A binder for the WhiB family transcriptional regulator from Nocardia faces a chemically mixed site, in which tryptophans and other nonpolar side chains lie among charged residues and loops with exposed backbone. Covering such a surface means shedding water from the nonpolar parts without leaving polar groups short of partners. The binder here is a helical minibinder of 91 residues. Every structure and outcome that follows is an in silico prediction rather than a measurement.

Target sequence: MRWQDDAACIGIPTDAFFPPGRSDDKERREAVLLAMRVCCTCIVRRDCARWALNVNARHGIWAAVDLGDGNRSSTVKAARARLERICGQGAAA

Starting binder sequence: PPISVERIIELMRDTVDGDAEASREFQRDIEEIARRGNAGMLRELTRAWREIAEENPPDSRYSHFRRLALLSLRDALDEAAEEIERKRRRR

Folding the sequences together gives this model.
Amino acid sequence: MRWQDDAACIGIPTDAFFPPGRSDDKERREAVLLAMRVCCTCIVRRDCARWALNVNARHGIWAAVDLGDGNRSSTVKAARARLERICGQGAAA
Amino acid sequence: PPISVERIIELMRDTVDGDAEASREFQRDIEEIARRGNAGMLRELTRAWREIAEENPPDSRYSHFRRLALLSLRDALDEAAEEIERKRRRR
């Protein structure tokens, strides 16, 4: 059984979850917020966070967490901590 | 220790198809290649990565997860190559 089948992002163009640009770009921030709203409705958000951690994700928006564009390790570290909290009952327990 | 290009390519394909264990095994193998300094094998794997990316266009309901997997695989390959280059410059 694939947890991905229940993801809220299915049917939305993939580029919506990999917005280009810098973190201080207004267009990027607006795209991130829109993608996060979709992720906030996702019933498999915990599985999504776990997947992103398992593949060492450094790009895109996963489980309503913006990993950025891969340019800053400190940003990725903070994002990974948020992902761990989201799936955390499995990872923290 | 039997690290082969063909096995790692299979791990990349399985990772793209959503296999988290394949991803972990891939990461361990790439770390070992970097430790051994085998830049040639990394170049072969990077070429294979490009072929996999071209063979798997985003045309399905899983395209988001496939794109993340592809980018994550490439990040690991790039990091290993940079590590080998850094070690060569320090010698």
């Amino acid at each position: 059984m694939r947890w991905q089948d229940d993801a809220a992002c299915i049917g939305i163009p993939t580029d919506a979850f990999f917005p280009p640009g810098r973190s201080d770009d207004k267009e990027r921030r607006e795209a991130v917020l829109l993608a996060m709203r979709v992720c906030c409705t996702c019933i498999v958000r915990r599985d999504c966070a776990r997947w992103a951690l398992n593949v060492n994700a450094r790009h895109g928006i996963w489980a309503a967490v913006d990993l950025g564009d891969g340019n800053r390790s400190s940003t990725v570290k903070a994002a990974r901590a948020r992902l761990e909290r989201i799936c955390g009952q499995g990872a923290a327990a | 220790p039997p690290i082969s290009v063909e096995r790692i390519i299979e791990l990349m394909r399985d990772t793209v198809d959503g296999d988290a264990e394949a991803s972990r095994e891939f990461q361990r193998d790439i770390e070992e290649i970097a430790r051994r300094g085998n830049a040639g094998m990394l170049r072969e794997l990077t070429r294979a990565w490009r072929e996999i990316a071209e063979e798997n266009p985003p045309d399905s309901r899983y395209s988001h997860f496939r794109r993340l997997a592809l980018l994550s695989l490439r990040d690991a390959l790039d990091e290993a190559a940079e590590e080998i280059e850094r070690k060569r410059r320090r010698r």

The starting design meets the target mainly through helix 4, with support from helices 2 and 3. Each mutant is made from the best design so far and compared with it.

Due to F65E and L68T, the predicted interaction is severely undermined. In helix 4 of the binder, Phe65 rests against the target's Trp3, Gln4 and Trp62, and Leu68 against its Ala52, Val55, Ala57 and Trp62. The mutant cannot be placed on the target with confidence. A charge and a short polar side chain plausibly suit this largely nonpolar surface poorly, though their effects cannot be separated.

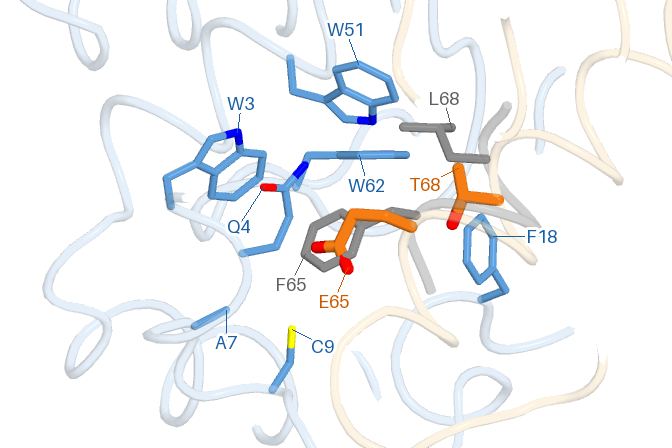
L68T and F65E near the target's Trp3, Trp51 and Trp62, with old side chains in gray, new ones in orange and target residues in blue. Only one of the repeated predictions is pictured each time, with dashes for its possible hydrogen bonds; the text goes by what most predictions agree on, which may be fewer bonds.

Probably, F65L leaves the binder binding much less tightly in the model. Leucine keeps the contact with the target's Gln4 but reaches neither tryptophan, and the binder's Arg61 and His64 lose hydrogen bonds nearby. Hydrophobicity alone seems insufficient here, where a broad, flat ring can span both indoles.

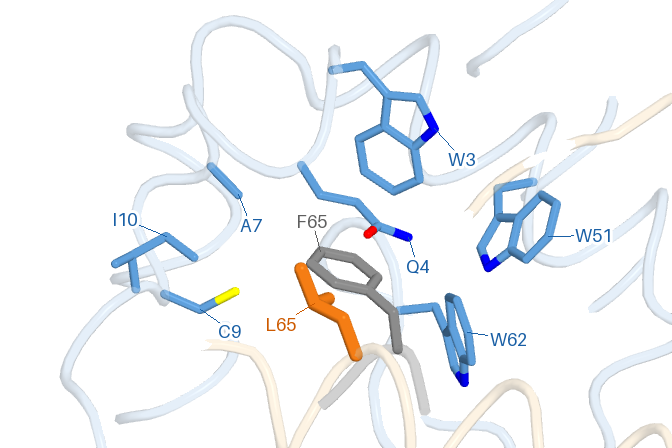
F65L beside the target's Trp3, Gln4 and Trp62.

Under H64F, predicted affinity goes down sharply. His64, at the start of the binder's helix 4, hydrogen-bonds to the target's Thr14 and to the backbone of its Cys9 and Ile12. Phenylalanine adds contacts with the target's Phe18 and Trp62 but forms none of those bonds, and the binder's Arg61 loses contacts too. A larger rigid ring with no polar atoms may fit badly against this loop.

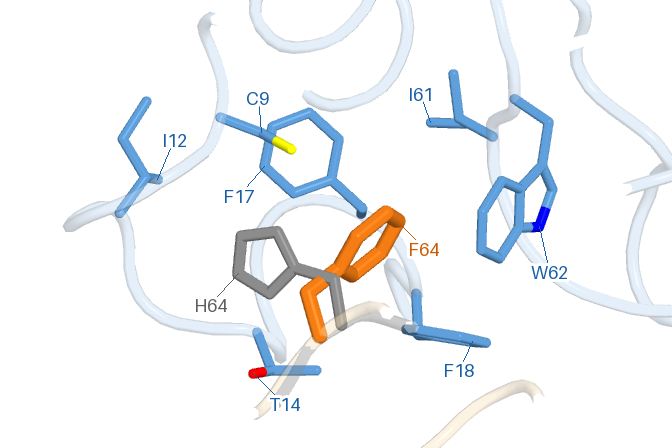
H64F among the target's Cys9, Ile12, Thr14 and Phe18.

Due to S23Y, the modelled interaction is reinforced. Ser23, in the binder's helix 2, touches the target's Val55 and hydrogen-bonds to the backbone of its Asn54. Tyrosine gives up that bond but lies across both Val55 and Asn56. The wider coverage apparently outweighs this loss and others, including the salt bridge from the binder's Glu79 to the target's Arg58. S23Y is carried forward.

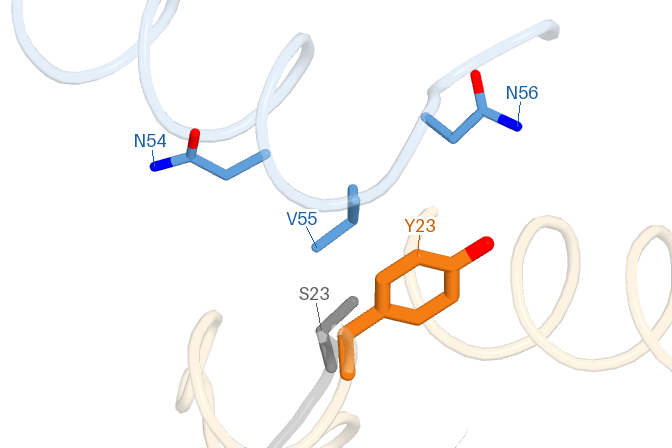
S23Y beside the target's Asn54, Val55 and Asn56.

Together, P1S, S63D, H64P and D78E probably leave the binder binding more tightly, as modelled. In the loop before helix 4, Asp63 trades serine's hydrogen bond to the target's Thr14 for a salt bridge with its Arg2 and contact with its Ile10, despite approaching the like charge of its Asp5. Pro64 sits against the target's Cys9, Phe17 and Trp62, so histidine's hydrogen bonds are dispensable in this setting. Proline also suits the first turn of a helix. Binder positions 1 and 78 make no lasting contact. No substitution can be credited alone, and all four are kept.

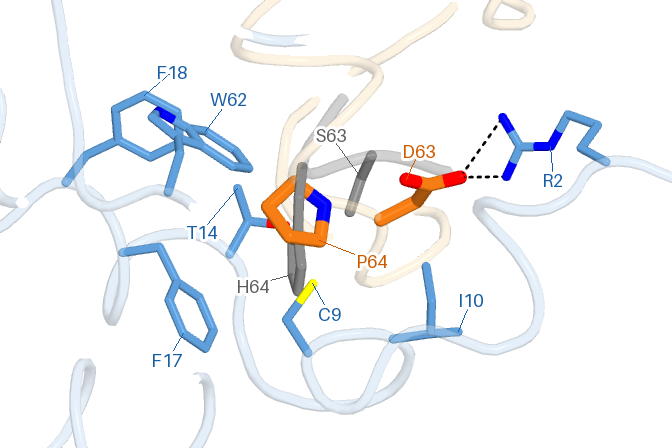
H64P and S63D near the target's Arg2, Cys9, Ile10 and Trp62.

Under G18Y and D63V, computed affinity goes down. The binder's loop residue Gly18 hydrogen-bonds through its backbone to the target's Gln4, whereas tyrosine leans on the target's Arg2 instead. Val63 touches the target's Thr14 but cannot keep the salt bridge to Arg2. The binder's Asp17 takes up that pairing, but seemingly does not compensate.

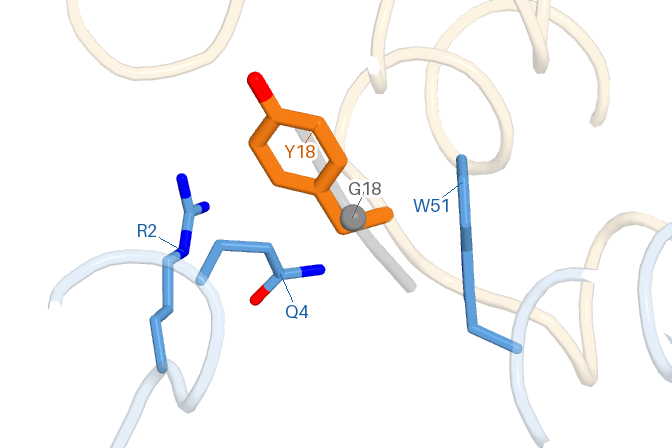
G18Y near the target's Arg2, Gln4 and Trp51.

Due to D19L, A20H, F65H and R66Y, the predicted interaction is greatly undermined. By now the binder's Phe65 fills a pocket formed by the target's Trp3, Gln4, Ala7, Cys9, Ile10, Cys48, Trp51 and Trp62. The smaller, more polar histidine retains only Trp3, Gln4 and Trp62, which makes it the likeliest cause. His20 gains a hydrogen bond to the target's Asn54, and Tyr66 removes a positive charge near its Arg2, yet neither rescues the mutant. Leu19 makes no stable contact.

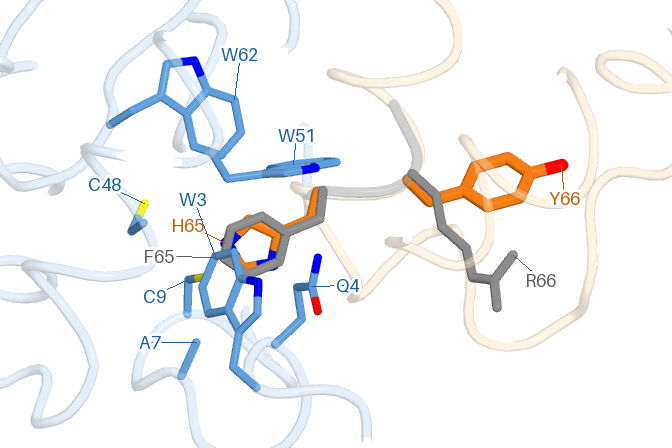
F65H and R66Y with the target's Trp3, Cys48, Trp51 and Trp62.

Probably, Q27A and P64K leave the binder binding about as tightly in the model. Gln27, in the binder's helix 2, only grazes the target's Asn56, so alanine forfeits little. Lys64 keeps proline's contacts and adds hydrogen bonds to the target's Thr14 and the backbone of its Ile61. Backbone hydrogen bonds lost at binder positions 18, 58 and 62 may cancel these gains. Neither substitution is kept.

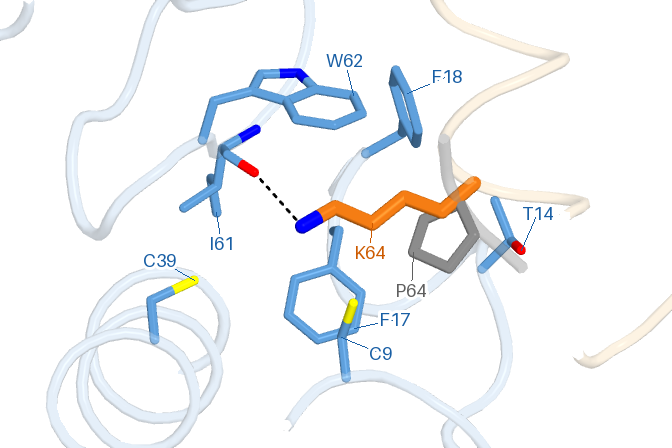
P64K among the target's Cys9, Thr14, Ile61 and Trp62.

Under A20L, Y23I, Y62V and D75N, predicted affinity falls steeply. Tyr62, in the binder's helix 3, lies along the target's Gly11, Ile12 and Pro13 and shares a backbone hydrogen bond with Gly11, while valine merely brushes the target's Thr14. Ile23 falls short of the target's Asn56, and Asn75 loses aspartate's hydrogen bond to its His59. Leu20 gains the target's Trp51, but the losses at three separate patches presumably dominate.

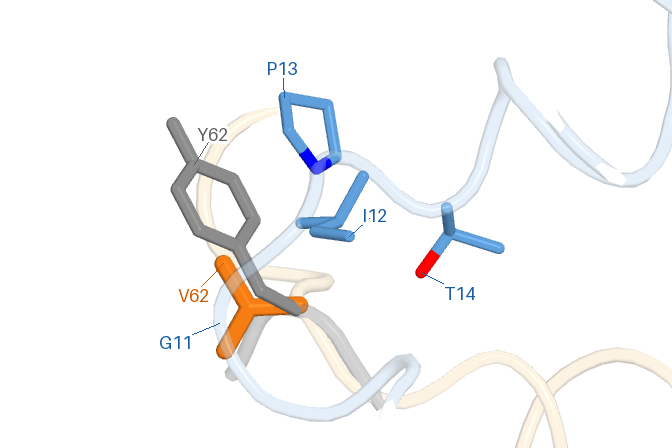
Y62V beside the target's Gly11, Ile12, Pro13 and Thr14.

Due to Y23W, the computed interaction is undermined. Tryptophan keeps the target's Val55 but shifts from its Asn56 to its Asn54, hydrogen-bonding to the backbone there. The binder's Ala20 and Arg24 both lose their hold on Asn54, suggesting that the larger ring displaces its neighbors.

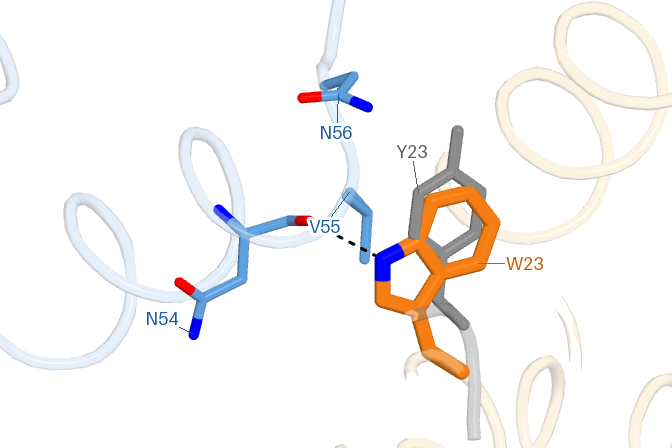
Y23W beside the target's Asn54, Val55 and Asn56.

Probably, E32Q, P58S, P64K and R66K leave the binder binding less tightly, by prediction. Lys64 makes the same contacts as before, but Ser58, in helix 3, loses the bond from proline's backbone to the target's Thr14. Gln32 and Lys66 make no persistent contact. Since lysine at 64 was tolerated earlier, the loss of Pro58 is a reasonable suspect, though an unproven one.

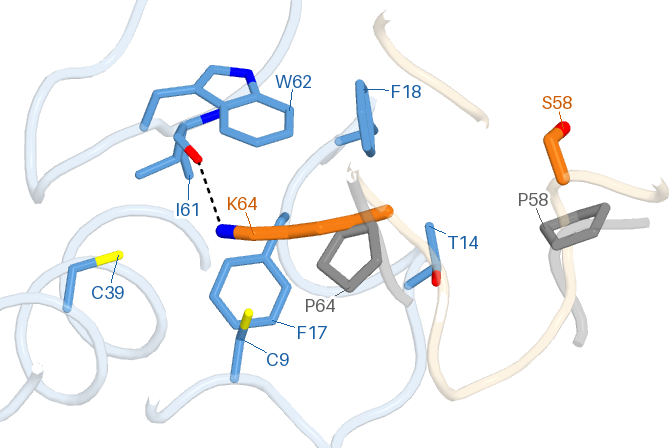
P64K and P58S near the target's Thr14, Phe17 and Ile61.

Under A69T, modelled affinity drops sharply. Ala69, in the binder's helix 4, sits against the target's Trp51, which the larger threonine scarcely contacts. The binder's Gly18, Arg24 and Pro58 lose hydrogen bonds, although its Ser60 and Arg61 gain new ones to the target's Thr14. A branched, polar side chain may be too much for this spot and shift the binder.

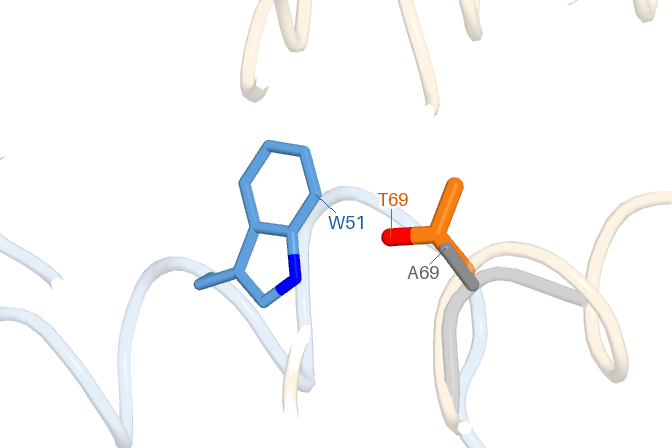
A69T beside the target's Trp51.

Due to P58T, D59S, D63S and R66D, the predicted interaction is weakened. Ser63 abandons the target's Arg2 and Ile10, and Thr58 loses the backbone bond to its Thr14. Asp66 might have paired with Arg2 but hardly reaches it, and position 59 stays clear of the target. As with D63V, removing Asp63 accompanies a decline, though again amid other changes.

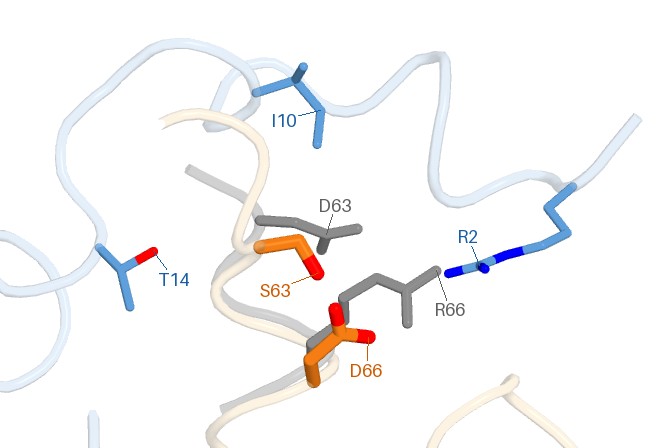
D63S and R66D near the target's Arg2, Ile10 and Thr14.

Probably, P57R and L68Q leave the binder binding more tightly in the model. Gln68 keeps leucine's contacts with the target's Trp51, Ala57 and Trp62 but releases its Val55. Binder position 57 makes no lasting contact with either side chain, yet the nearby backbone of Ser60 and Arg61 now bonds to the target's Thr14 in place of Pro58. Helix 3 may be better seated, but similar bonds appeared with A69T, so the contacts do not fully explain the gain. Both substitutions are carried forward.

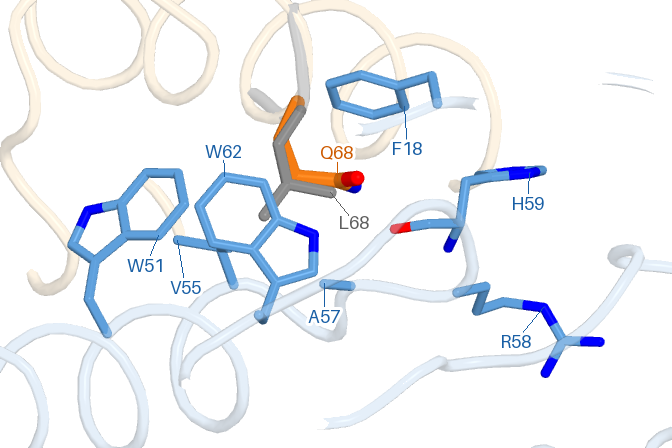
L68Q among the target's Trp51, Val55, Ala57 and Trp62.

Under V16P, D17S, Y23F and F65M, predicted affinity goes down steeply. Met65 reaches the pocket's tryptophans and Gln4 but not the target's Ala7, Cys9, Ile10 or Cys48. Phe23, lacking the hydroxyl, loses the target's Asn56. In helix 1, Ser17 gains a hydrogen bond to the target's Arg2 and Pro16 slips out of contact, while the adjacent Gly18 loses its backbone bonds. An underfilled pocket is a likely contributor.

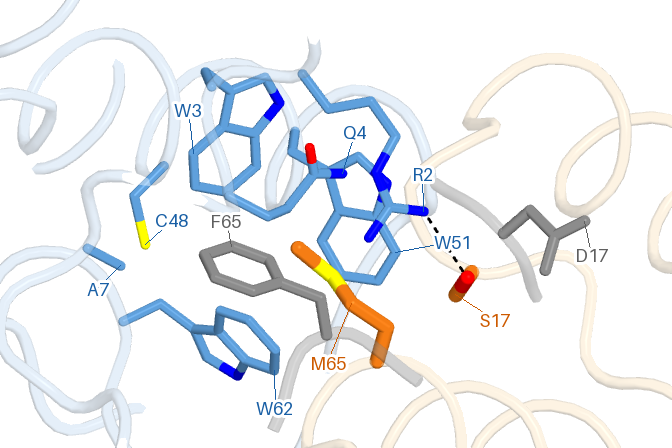
F65M and D17S near the target's Arg2, Trp3, Trp51 and Trp62.

Due to A20N, the modelled interaction is undermined. Ala20, in the binder's helix 2, only skims the target, whereas asparagine hydrogen-bonds to its Trp51 and touches its Asn54. However, the binder's Gly18 loses its own bond to Trp51, and its Tyr23 leaves the target's Asn56. The new bond appears to replace an existing one while disturbing the packing nearby.

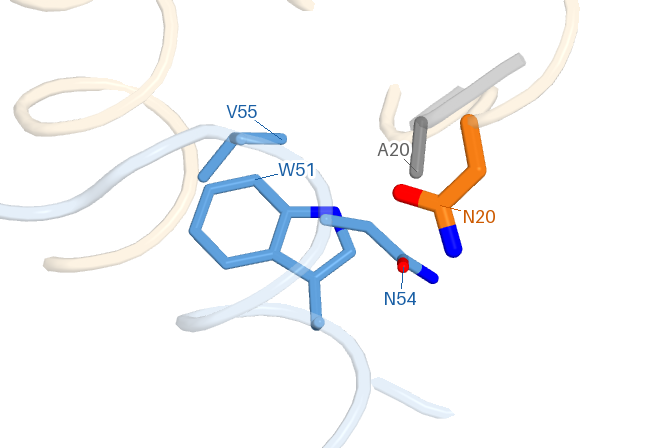
A20N beside the target's Trp51, Asn54 and Val55.

Probably, Y62F and F65Y leave predicted binding about as tight as before. Phe62 preserves the contacts with the target's Gly11 and Pro13 and adds a backbone bond to its Thr14. Tyr65 retains the whole pocket except the target's Cys9. Both positions seem to depend on the six-membered ring more than on the presence or absence of a hydroxyl. Neither substitution is kept.

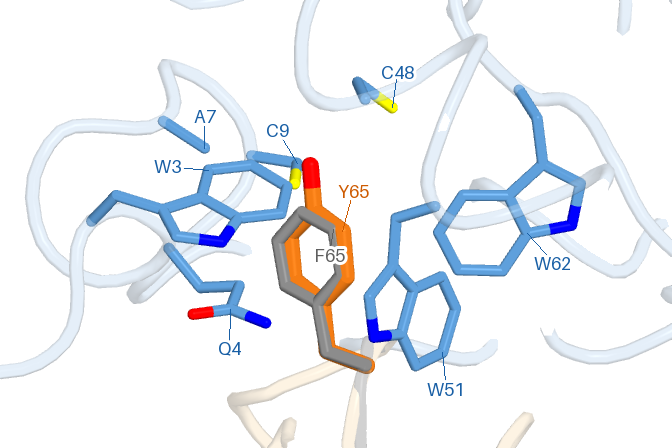
F65Y among the target's Trp3, Cys9, Trp51 and Trp62.

Under R67Q and Q68K, computed affinity goes down. Arg67, in the binder's helix 4, forms a salt bridge with the target's Asp15 and a hydrogen bond with its Thr14, and glutamine keeps neither. Lys68 turns from the target's Trp51 and Ala57 toward its Phe18 and the backbone of its Ile61. Either the lost ion pair or the new charge among aromatic rings could be responsible.

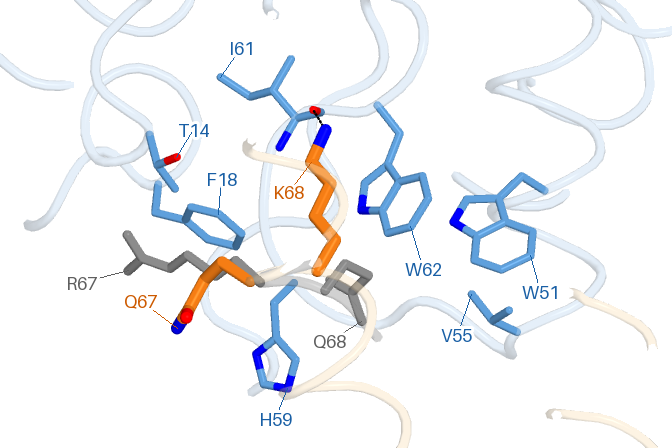
Q68K and R67Q near the target's Thr14, Phe18, Trp51 and Trp62.

Due to R61L and F65L, the predicted interaction is severely undermined. Leu61 preserves the bonds to the target's Thr14, which come from the backbone. Leu65 touches the pocket's tryptophans but misses the target's Ala7, Cys9, Ile10 and Cys48. Given the earlier result with F65L alone, the missing ring is the more probable cause.

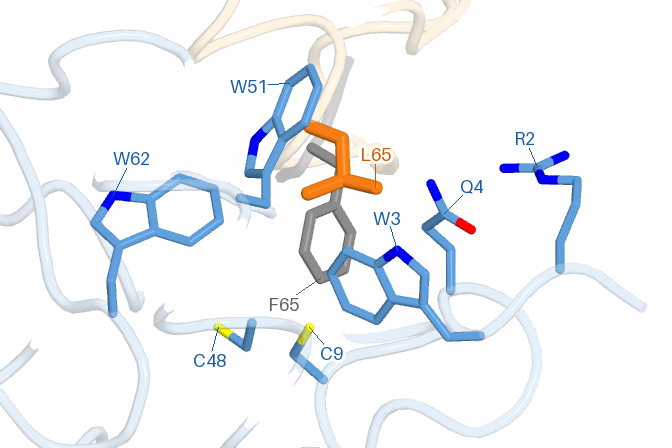
F65L among the target's Trp3, Cys48, Trp51 and Trp62.

The best design overall carries P1S, S23Y, P57R, S63D, H64P, L68Q and D78E. It is predicted to bind far better than the starting design, with a confidently modelled interface.

Final binder sequence: SPISVERIIELMRDTVDGDAEAYREFQRDIEEIARRGNAGMLRELTRAWREIAEENRPDSRYDPFRRQALLSLRDALEEAAEEIERKRRRR

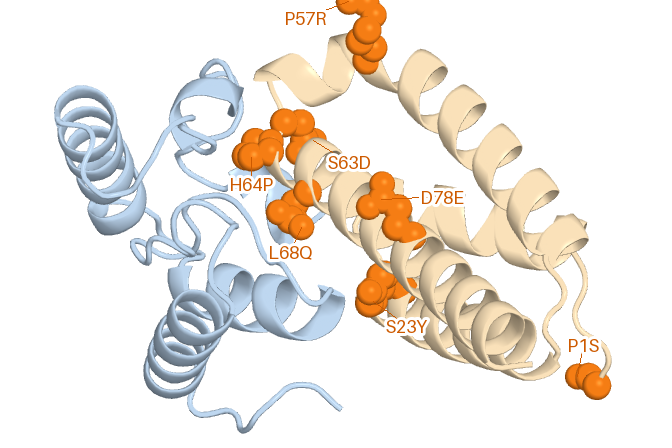
The final complex, with the target in pale blue, the binder in pale orange and side chains that differ from the start as orange spheres.

The predictions favor, above all, phenylalanine or tyrosine at binder position 65, filling the pocket lined by the target's Trp3, Trp51 and Trp62. Around it they favor an aromatic ring at 62 against the target's Gly11 and Pro13, tyrosine at 23 across its Val55 and Asn56, proline or possibly lysine at 64, and glutamine or leucine at 68. On evidence from combined substitutions, they also support Asp63, Arg67 and Asp75, paired with the target's Arg2, Asp15 and His59 respectively. Binder positions 20 and 69, and perhaps 18, are best left small near the target's Trp51. The changes to avoid are aliphatic, charged or smaller polar side chains at 65, phenylalanine at 64, tryptophan at 23, and new hydrogen bonds that displace existing ones.